# Side-Chain Chemistry of a Nanobody Interface on Fatty Acid Binding Protein 10b

## The site and the starting interface

The target was liver-basic fatty acid binding protein 10b from lampreys (Petromyzontidae). Its family carries fatty acids inside a small β-barrel. The site posed a mixed chemical problem: greasy side chains lay beside lysines, a lone acid and exposed strand backbone. A binder had to cover the first while still satisfying the others.

Target sequence: MAFNGKWKLISTDNYDEFMKICKFPDDVIAKGRDAVTETTIEQTGDKFVVKAVTNGKEVVNSFTLGQETSLTGTLGTSAKCIAVLEGGKLIYKVDKLTHTQEVKGDELIENVTAGNVTMIRKHKRVA

Starting nanobody sequence: EVQLVESGGGLVQAGGSLRLSCVASGITFSFSFTAWYRQPPGNERDWVATINSLGISYADSVKGRFTVSRDNAKNTLYLQMNSLEPEDTATYYCWDFFRLIWGQGTLVTVSS

The two are predicted to dock like this:
Amino acid sequence: MAFNGKWKLISTDNYDEFMKICKFPDDVIAKGRDAVTETTIEQTGDKFVVKAVTNGKEVVNSFTLGQETSLTGTLGTSAKCIAVLEGGKLIYKVDKLTHTQEVKGDELIENVTAGNVTMIRKHKRVA
Amino acid sequence: EVQLVESGGGLVQAGGSLRLSCVASGITFSFSFTAWYRQPPGNERDWVATINSLGISYADSVKGRFTVSRDNAKNTLYLQMNSLEPEDTATYYCWDFFRLIWGQGTLVTVSS
């Protein structure tokens, strides 16, 4: 289970442009720029439990691949979506937003695309 | 096709109140990440308030005077504006994060 483990966010590319196209307020953008994020992923078969702690605030998502569920993303965004796993990539879309995650060695690579802007978040395995 | 339609704007005297509505048409949804913005005449759009799964936040200029609420049964997000000041004069818009769409706006004019 390649996703299993504890992951610490180490870099975020294209953060400011992504936050602006998504119309986040300036103070939210400022508070999130250097946020400390740690994510624990537990995959069992097709079931995932993902706990993300950002600056002490916890968000937990539980979902089964291929089944519609309510997911809460970074900064409190919630939507119904279906997560699928294709070629080692965890993929989910909500309307005009696409989110992918894949493990490459000891890194977890997140691509979050809104319109023509992609934010890339890289995490390092810490456990 | 999803559209956001604001209503409830109008002319009001300073110290008065208005309640704005943002109605989502086309599909049923809850307002899970939606914001109110306003554009004063001749200026850029300024953030007013945001509702998301972590709660509701407000710009400092409206705290204590404006309140966001929602009614999922009516697919409606509300902005209750109290103690209005001439500086609150603007076109008010709602913005939906997941769909990357603005409403068409509703004009609020606060006279002294």

Numbering ran sequentially along each chain, so nanobody positions do not follow an antibody scheme. All structures were computer models, and every binding effect was a prediction scored from those modelled interfaces, not a measurement.

In the starting model, the binder's CDR3 supplied most of the contact. Phe97 and Phe98 covered a hydrophobic area that included target Phe24, Val94 and Leu97. Trp95 sat on target Cys22 and Lys23, Arg99 formed a salt bridge with target Asp95, and Leu100 lay near target Ala114. CDR1 and CDR2 met the strand around target Gly76 to Ser78. The framework residues Tyr37, Trp47 and Trp102 reached target Lys23 and Pro25.

## CDR3 aromatics and their CDR1 and CDR2 neighbours

The first design combined Ser32Met, Trp95Phe and Phe98Met. Ser32 had hydrogen-bonded to the backbone of target Ser78, and Trp95 to that of Cys22. Phe98 had packed against Thr77, Ser78, Ala79, Val94 and Leu97 and paired with the backbone of Lys96. Scored against the starting binder, the triple variant was predicted to be worse, so the start remained the working design. No reliable new contacts could be read from the model. Loss of polar groups at 32 and 95 may have contributed.

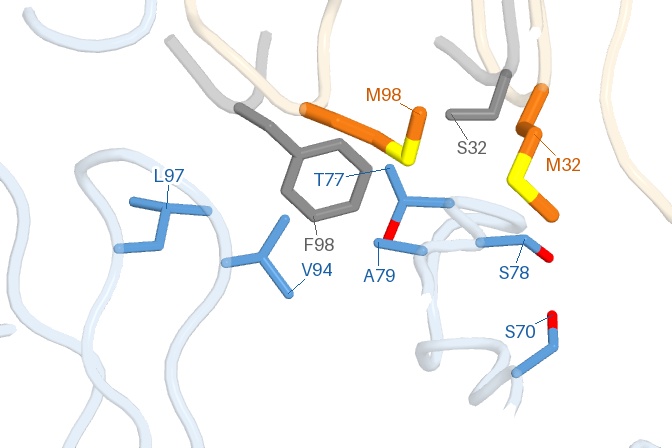
Close-up of Ser32Met and Phe98Met, with old side chains in gray, new ones in orange and target residues including Ser78, Ala79, Val94 and Leu97 in blue. Throughout, dashed lines are the polar contacts of just the one model drawn; the text follows the consensus of the predictions, so the two can differ.

The next design carried Phe33Ser, Phe97Val and Phe98Trp. Phe33 had touched target Phe24 and Thr77; Phe97 had covered those two plus Cys22 and Leu97, beside Phe98's patch. This variant was predicted to lose affinity, and the working design was unchanged. Its placement was too uncertain to list contacts. Losing aromatic surface at 33 and 97 is a plausible cause.

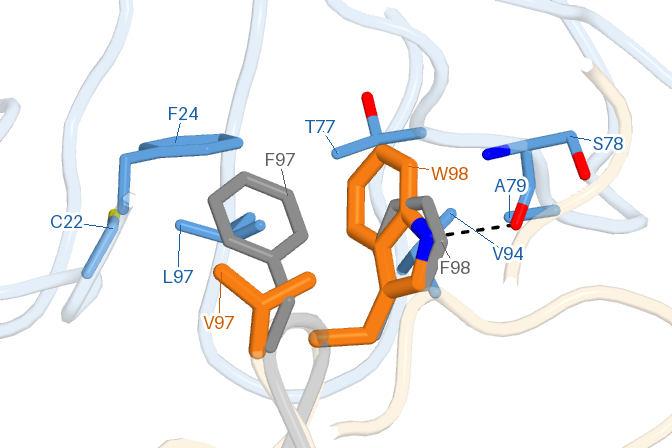
Close-up of Phe97Val and Phe98Trp near target Cys22, Phe24, Thr77, Val94 and Leu97.

Leu54Met and Phe98Asn came together next. Leu54 had rested on target Gly76, while Phe98 had filled the hydrophobic patch from Thr77 to Leu97. Carrying both substitutions, the binder was predicted to be impaired relative to the working design, which was kept. The model gave no dependable contacts, but a polar asparagine was probably a poor match for that greasy patch.

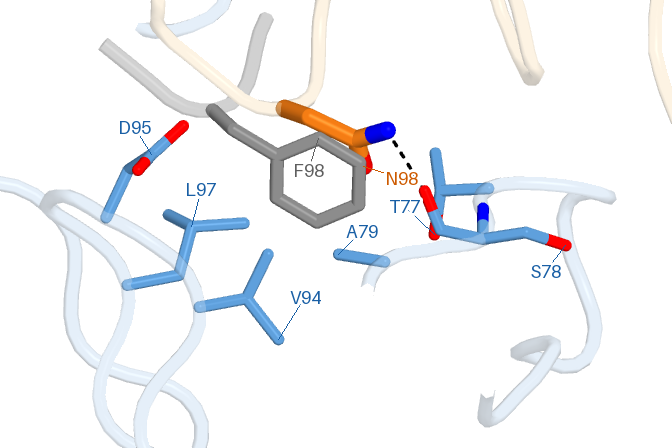
Close-up of Phe98Asn near target Thr77, Ala79, Val94, Asp95 and Leu97.

Another design joined Asn52Phe, Phe98Ile and Leu100Met. Asn52 had hydrogen-bonded to the backbone of target Leu75 and packed on Gly76. Phe98 had covered the central patch, and Leu100 had met Cys22, Lys96 and Ala114. With these substitutions the predicted affinity fell, and the working design stood. The interface could not be resolved in the model; one likely factor was the loss of Asn52's polar group.

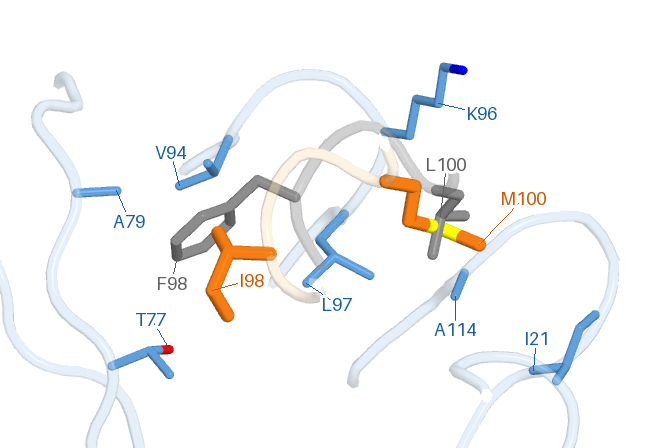
Close-up of Phe98Ile and Leu100Met near target Ile21, Ala79, Val94, Lys96 and Ala114.

Ser32Arg, Asn52Arg and Leu54Phe were then combined. The old serine and asparagine had hydrogen-bonded to the target backbone at Ser78 and Leu75 respectively, and Leu54 had packed on Gly76. Against the working design, this variant was predicted to be worse and was set aside. Its contacts remained unresolved. Two added positive charges may have been unwelcome on a surface that includes lysines.

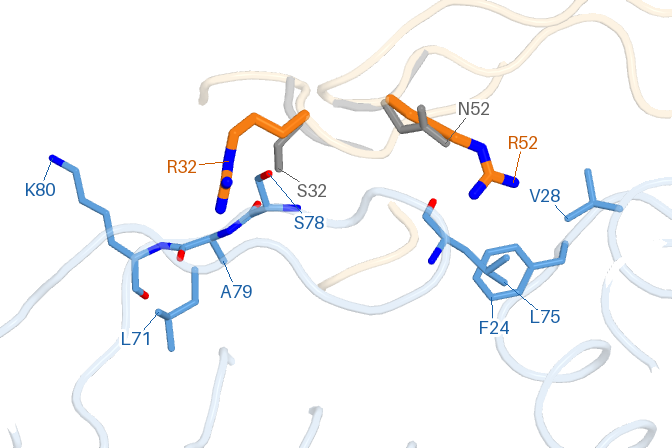
Close-up of Ser32Arg and Asn52Arg laid onto the earlier design's pose, near target Leu75, Ser78, Ala79 and Lys80.

The following design brought in Ser32Asn, Phe98Ile and Leu100Pro. Ser32 had bonded to the backbone of target Ser78, Phe98 had occupied the hydrophobic patch, and Leu100 had touched Cys22, Lys96 and Ala114. The variant was predicted to lose affinity, leaving the working design in place. No trustworthy arrangement emerged. Proline restricts the backbone, so it may have disturbed CDR3.

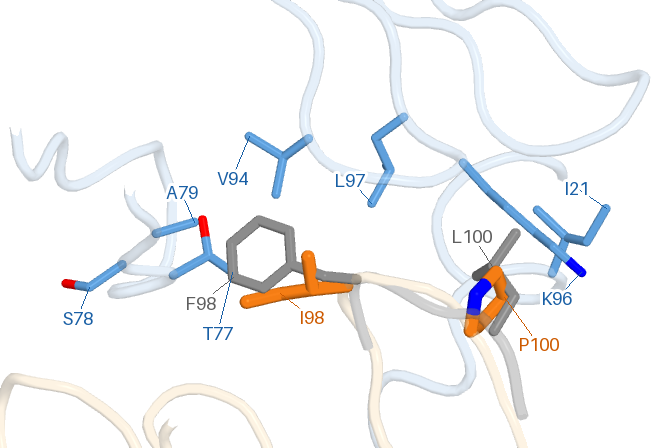
Close-up of Phe98Ile and Leu100Pro laid onto the earlier design's pose, near target Ile21, Thr77, Val94, Lys96 and Leu97.

## The CDR1 tip and the Gly76 strand

Ser30Gly, Phe31Gly and Phe33Tyr were made together. Ser30 and Phe31 had lacked lasting target contacts, whereas Phe33 had packed on target Phe24 and Thr77. Carrying all three, the binder was predicted to be far improved over the working design and replaced it. Tyr33 kept the same two neighbours. Gly31's backbone now hydrogen-bonded to Ser78, while Ser32 lost its own bond there. Phe31 had little contact to lose, but the model could not show which substitution mattered.

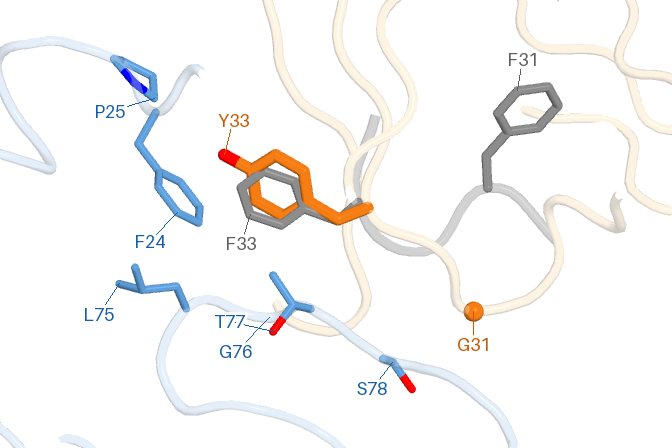
Close-up of Phe31Gly and Phe33Tyr near target Phe24, Pro25, Gly76, Thr77 and Ser78.

From this new working design, Ser32Asn, Ser53Ala and Ser57Asp were introduced. Ser32 now only grazed target Ser78. Ser53 had both a backbone pairing and a side-chain hydrogen bond to the backbone of Gly76, and Ser57 had no steady partner. With these substitutions the predicted affinity rose, and the variant became the working design. Ala53 kept the backbone pairing and packed on Gly76; Asn32 made slight contact with Ser78 and Ala79. Gly31's bonds to Ser78 disappeared, so they were not essential to the predicted gain. Ala53's apolar methyl may have suited Gly76, although its effect was not isolated.

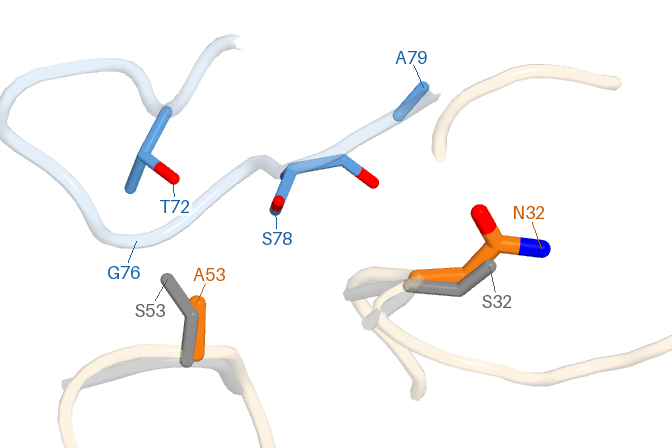
Close-up of Ser32Asn and Ser53Ala near target Thr72, Gly76, Ser78 and Ala79.

## Position 33 and its surroundings

Tyr33Val, Phe97Trp and Arg99Phe were tested as a set. Tyr33 had packed on target Phe24 and Thr77, Phe97 had spanned Cys22, Phe24, Thr77 and Leu97, and Arg99 had paired its charge with Asp95. Against the working design, this variant was predicted to be far worse and was not carried forward. The model left its contacts undefined. Removing the positive charge opposite Asp95 was a likely cost.

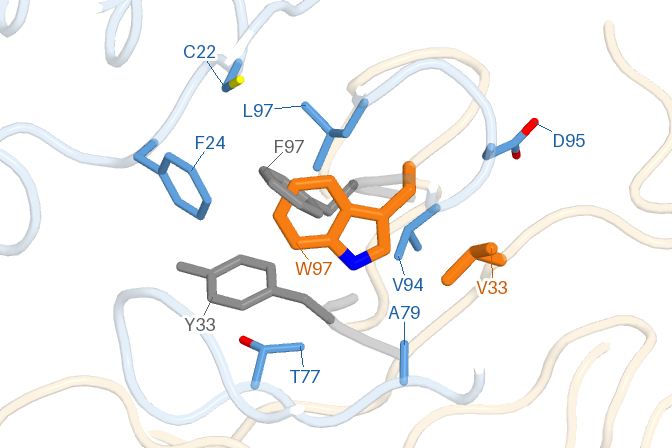
Close-up of Tyr33Val and Phe97Trp near target Cys22, Phe24, Thr77, Val94 and Leu97.

Tyr33Phe, Ala53Ser and Ile56Thr followed. The first two restored the starting residues. Tyr33 had touched target Phe24 and Thr77, Ala53 had paired with and packed on Gly76, and Ile56 had no steady contact. The variant was predicted to lose much of its affinity, and the working design was retained. With no clear placement, the contacts did not explain so large a drop.

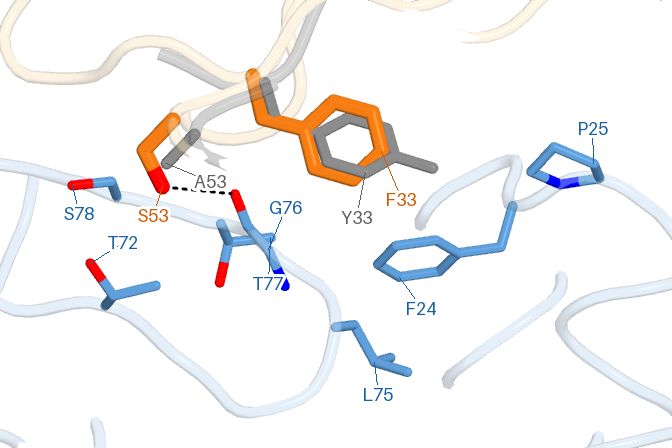
Close-up of Tyr33Phe and Ala53Ser near target Phe24, Thr72, Leu75, Gly76 and Thr77.

## CDR2 beside the CDR3 core

Asn32Ser and Leu54Phe were introduced together. Asn32 had made only slight contact with target Ser78 and Ala79, and Leu54 had packed on Gly76 alone. Carrying both, the binder was predicted to be improved and became the working design. Ser32 still grazed Ser78, but Phe54 now spread across Lys57, Val59, Thr72, Thr74, Leu75 and Gly76. Its larger aromatic surface probably helped, though the pair was not separated.

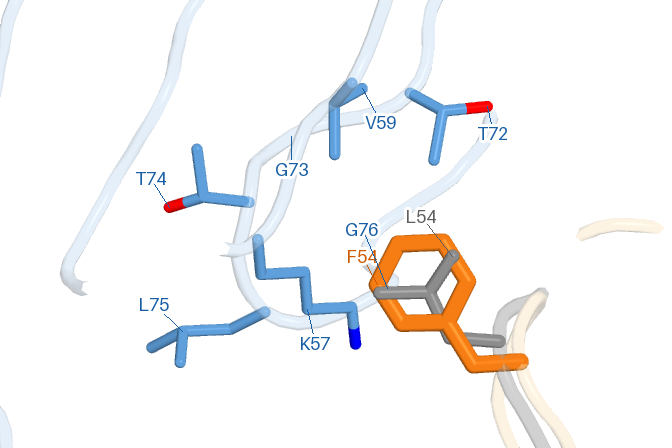
Close-up of Leu54Phe near target Lys57, Val59, Thr72, Thr74, Leu75 and Gly76.

Asn52Met, Phe54Leu and Phe98Met were tried on that design. Asn52 had packed on target Gly76, Phe54 had its six-residue footprint, and Phe98 had covered Thr77 to Leu97 while pairing with Lys96's backbone. The predicted affinity fell far, and the working design was kept. Leu54 reached only Lys57, Leu75 and Gly76. Met98 lost Thr77, Ser78 and the Lys96 pairing, while Tyr33 gained contact with Lys23. Reduced aromatic coverage at 54 and 98 fits the result.

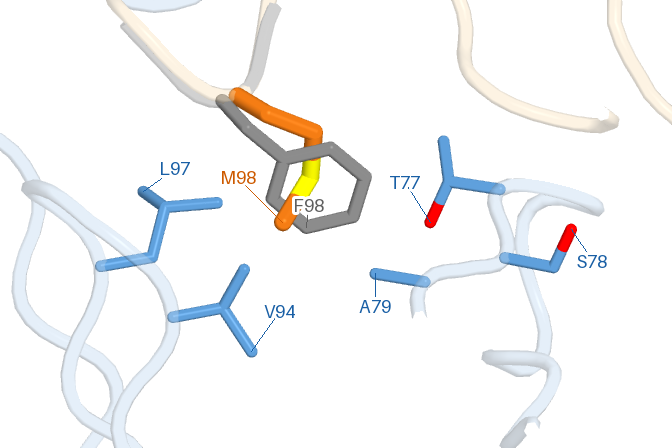
Close-up of Phe98Met near target Thr77, Ser78, Ala79, Val94 and Leu97.

The next design contained Asn52Arg, Trp95Ile and Phe98Trp. Asn52 had packed on target Gly76, Trp95 had met Cys22 and Lys23 with a hydrogen bond to the former's backbone, and Phe98 had filled the central patch. Against the working design, it was predicted to be far worse and was dropped. The model offered no firm contacts. Isoleucine could not supply Trp95's side-chain hydrogen bond, one possible cost.

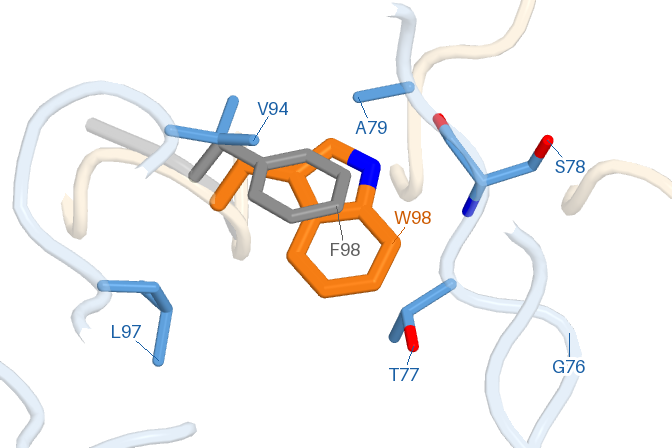
Close-up of Phe98Trp laid onto the earlier design's pose, near target Thr77, Ser78, Ala79, Val94 and Leu97.

## CDR1 and CDR3 across Phe24 and Asp95

Tyr33Gln and Phe97Trp formed another pair. Tyr33 had packed on target Phe24 and Thr77, and Phe97 on those residues plus Cys22 and Leu97. The variant was predicted to lose much of its affinity, so the working design stayed. Yet Gln33 and Trp97 kept all those neighbours, and Asn52 gained a hydrogen bond to Leu75's backbone. Leu100 lost Leu97. These contacts did not account for the size of the fall.

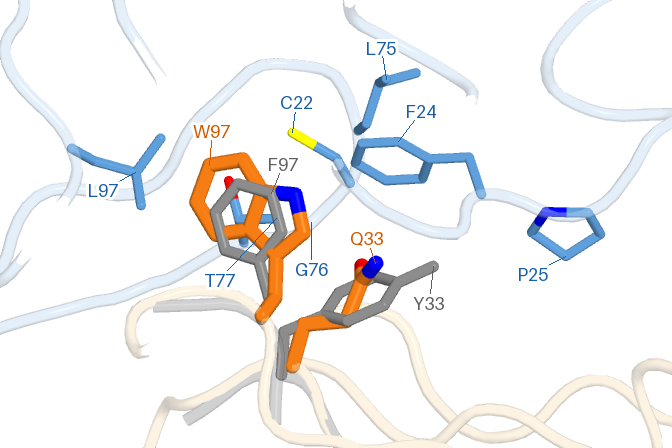
Close-up of Tyr33Gln and Phe97Trp near target Cys22, Phe24, Gly76, Thr77 and Leu97.

Phe29Leu, Ser32Asn and Phe54Leu were then combined. Phe29 had no steady target contact, Ser32 grazed target Ser78, and Phe54 covered the stretch from Lys57 to Gly76. Carrying them, the binder was predicted to be far impaired, and the working design was unchanged. Leu54 shrank back to Gly76 alone, while Asn32 made slight contact with Gly76 and Ser78. The lost aromatic footprint at 54 was the clearest likely reason.

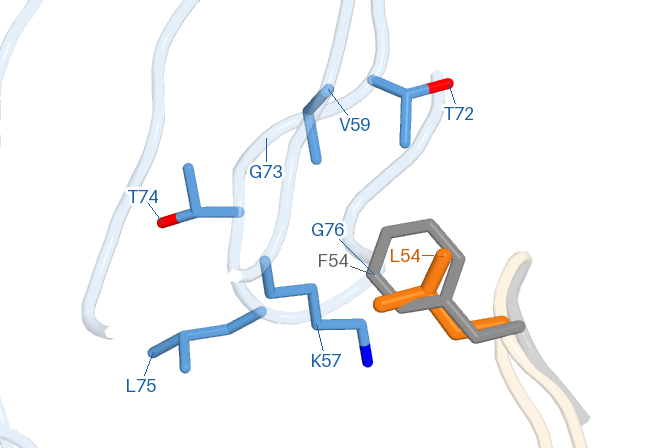
Close-up of Phe54Leu near target Lys57, Val59, Thr72, Thr74, Leu75 and Gly76.

Ser32Asp, Arg99Tyr and Leu100Gly came next. Ser32 had grazed target Ser78, Arg99 had held its salt bridge with Asp95, and Leu100 had packed on Lys96, Leu97 and Ala114. With these substitutions the predicted affinity dropped far, and the working design was retained. New contacts could not be assigned. Tyrosine could not replace arginine's positive charge, which probably mattered beside Asp95.

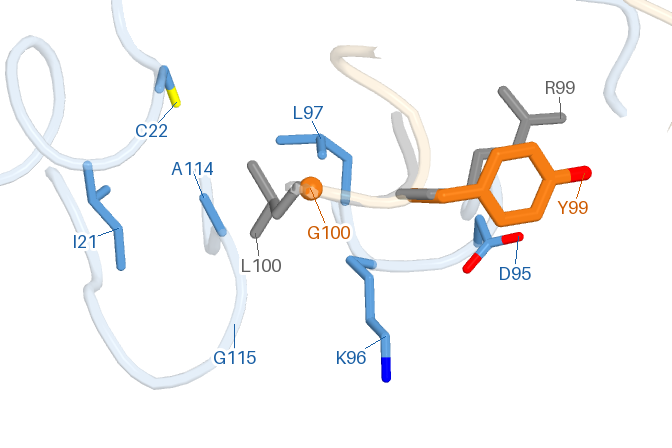
Close-up of Arg99Tyr and Leu100Gly laid onto the earlier design's pose, near target Cys22, Asp95, Lys96, Leu97 and Ala114.

Gly31Glu, Tyr33Gly and Phe97Tyr were also made together. Gly31 had lightly touched target Ser78 and Ala79, Tyr33 had packed on Phe24 and Thr77, and Phe97 had covered Cys22, Phe24, Thr77 and Leu97. Against the working design, the variant was predicted to be far worse and was rejected. Glu31 gained hydrogen bonds to Ser70 and Ser78, but Gly33 lost Phe24, Tyr97 lost Leu97, and Phe98 lost its backbone pairing with Lys96. The new polar bonds apparently did not offset the lost hydrophobic contact.

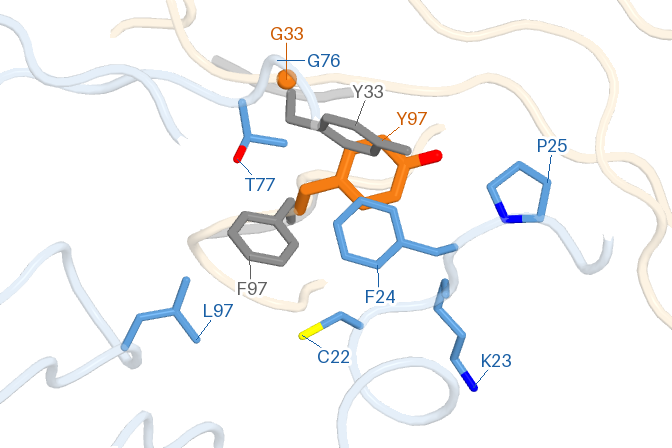
Close-up of Tyr33Gly and Phe97Tyr near target Cys22, Phe24, Pro25, Thr77 and Leu97.

## CDR3 along Lys96 and Ala114

Trp95Met, Phe98Trp and Leu100Met altered three CDR3 positions. Trp95 had contacted target Cys22 and Lys23, Phe98 had filled the patch from Thr77 to Leu97, and Leu100 had packed on Lys96, Leu97 and Ala114. This variant was predicted to lose much of its affinity, and the working design persisted. Its contacts were unresolved. Methionine lacked Trp95's hydrogen-bonding group, a possible contributor.

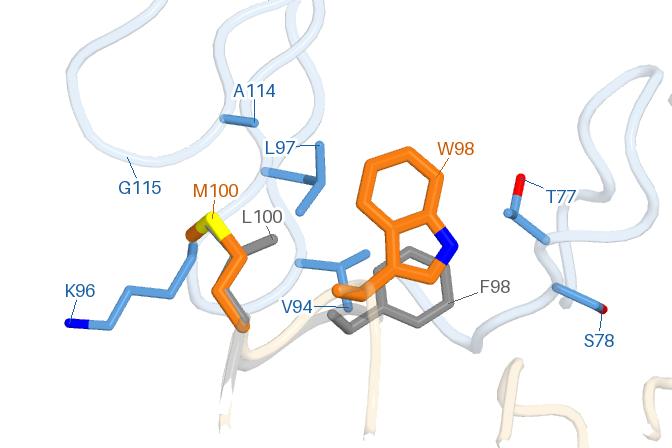
Close-up of Phe98Trp and Leu100Met laid onto the earlier design's pose, near target Thr77, Val94, Lys96, Leu97 and Ala114.

Ala53Leu and Leu100Ile were paired in another design. Ala53 had paired with and packed on target Gly76, and Leu100 had touched Lys96, Leu97 and Ala114. Carrying both, the binder was predicted to be far impaired and did not replace the working design. Leu53 kept the Gly76 pairing and added Thr72 and Ser78, but Phe54 lost Thr72. Ile100 touched only Cys22, and Phe98 lost its Lys96 pairing. Bulk at 53 may have displaced its neighbours.

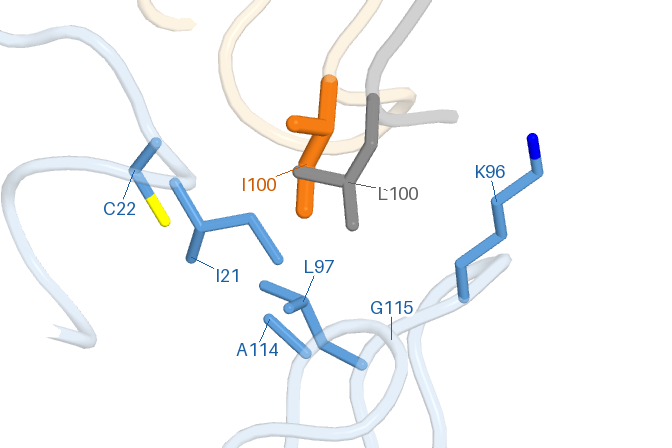
Close-up of Leu100Ile near target Ile21, Cys22, Lys96, Leu97 and Ala114.

## The overall best binder

The best predicted binder was the design that gained Asn32Ser and Leu54Phe. Relative to the start, it carried Ser30Gly, Phe31Gly, Phe33Tyr, Ser53Ala, Leu54Phe and Ser57Asp, with Ser32 restored. Its predicted binding was far better than the start's.

Best binder sequence: EVQLVESGGGLVQAGGSLRLSCVASGITFGGSYTAWYRQPPGNERDWVATINAFGIDYADSVKGRFTVSRDNAKNTLYLQMNSLEPEDTATYYCWDFFRLIWGQGTLVTVSS

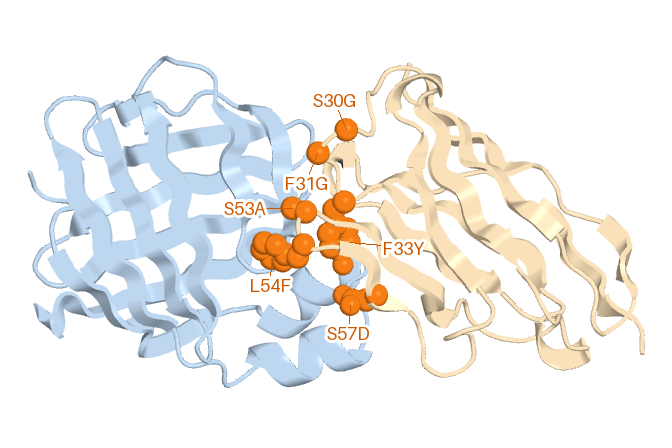
The whole final complex, with the target in pale blue, the binder in pale orange and the side chains that differ from the start as orange spheres.

## What this target wants from a binder

The predictions favor an aromatic core in CDR3. Phe97 and Phe98 cover the target's Phe24, Thr77, Val94 and Leu97 area, and no replacement tried at either position, even another aromatic, accompanied a predicted gain. Trp95 is favored beside Cys22 and Lys23, and Arg99 opposite Asp95, where a positive charge is the natural partner. Leu100 suits the Lys96 to Ala114 side; methionine, proline, glycine and isoleucine all appeared in losing combinations. These positions were always changed in company, so their separate effects remain uncertain.

In CDR2, the predictions favor a broad aromatic at 54, spread from Lys57 to Gly76, and a small alanine at 53 that preserves the backbone pairing with Gly76. Phe54 did not rescue a design that also carried two new arginines. Asn52 is best kept: phenylalanine, arginine and methionine there all came with predicted losses.

In CDR1, tyrosine at 33 is favored against Phe24 and Thr77, though why it should surpass phenylalanine is unclear. Glycine at 31 is compatible with the best interface. Position 32 accepted serine or asparagine in improving designs, while methionine, arginine and aspartate appeared only in losing ones.

The predictions therefore advise against thinning the aromatic cover, giving up the charge opposite Asp95, or crowding Gly76. Extra hydrogen bonds at the rim are a poor substitute for that core.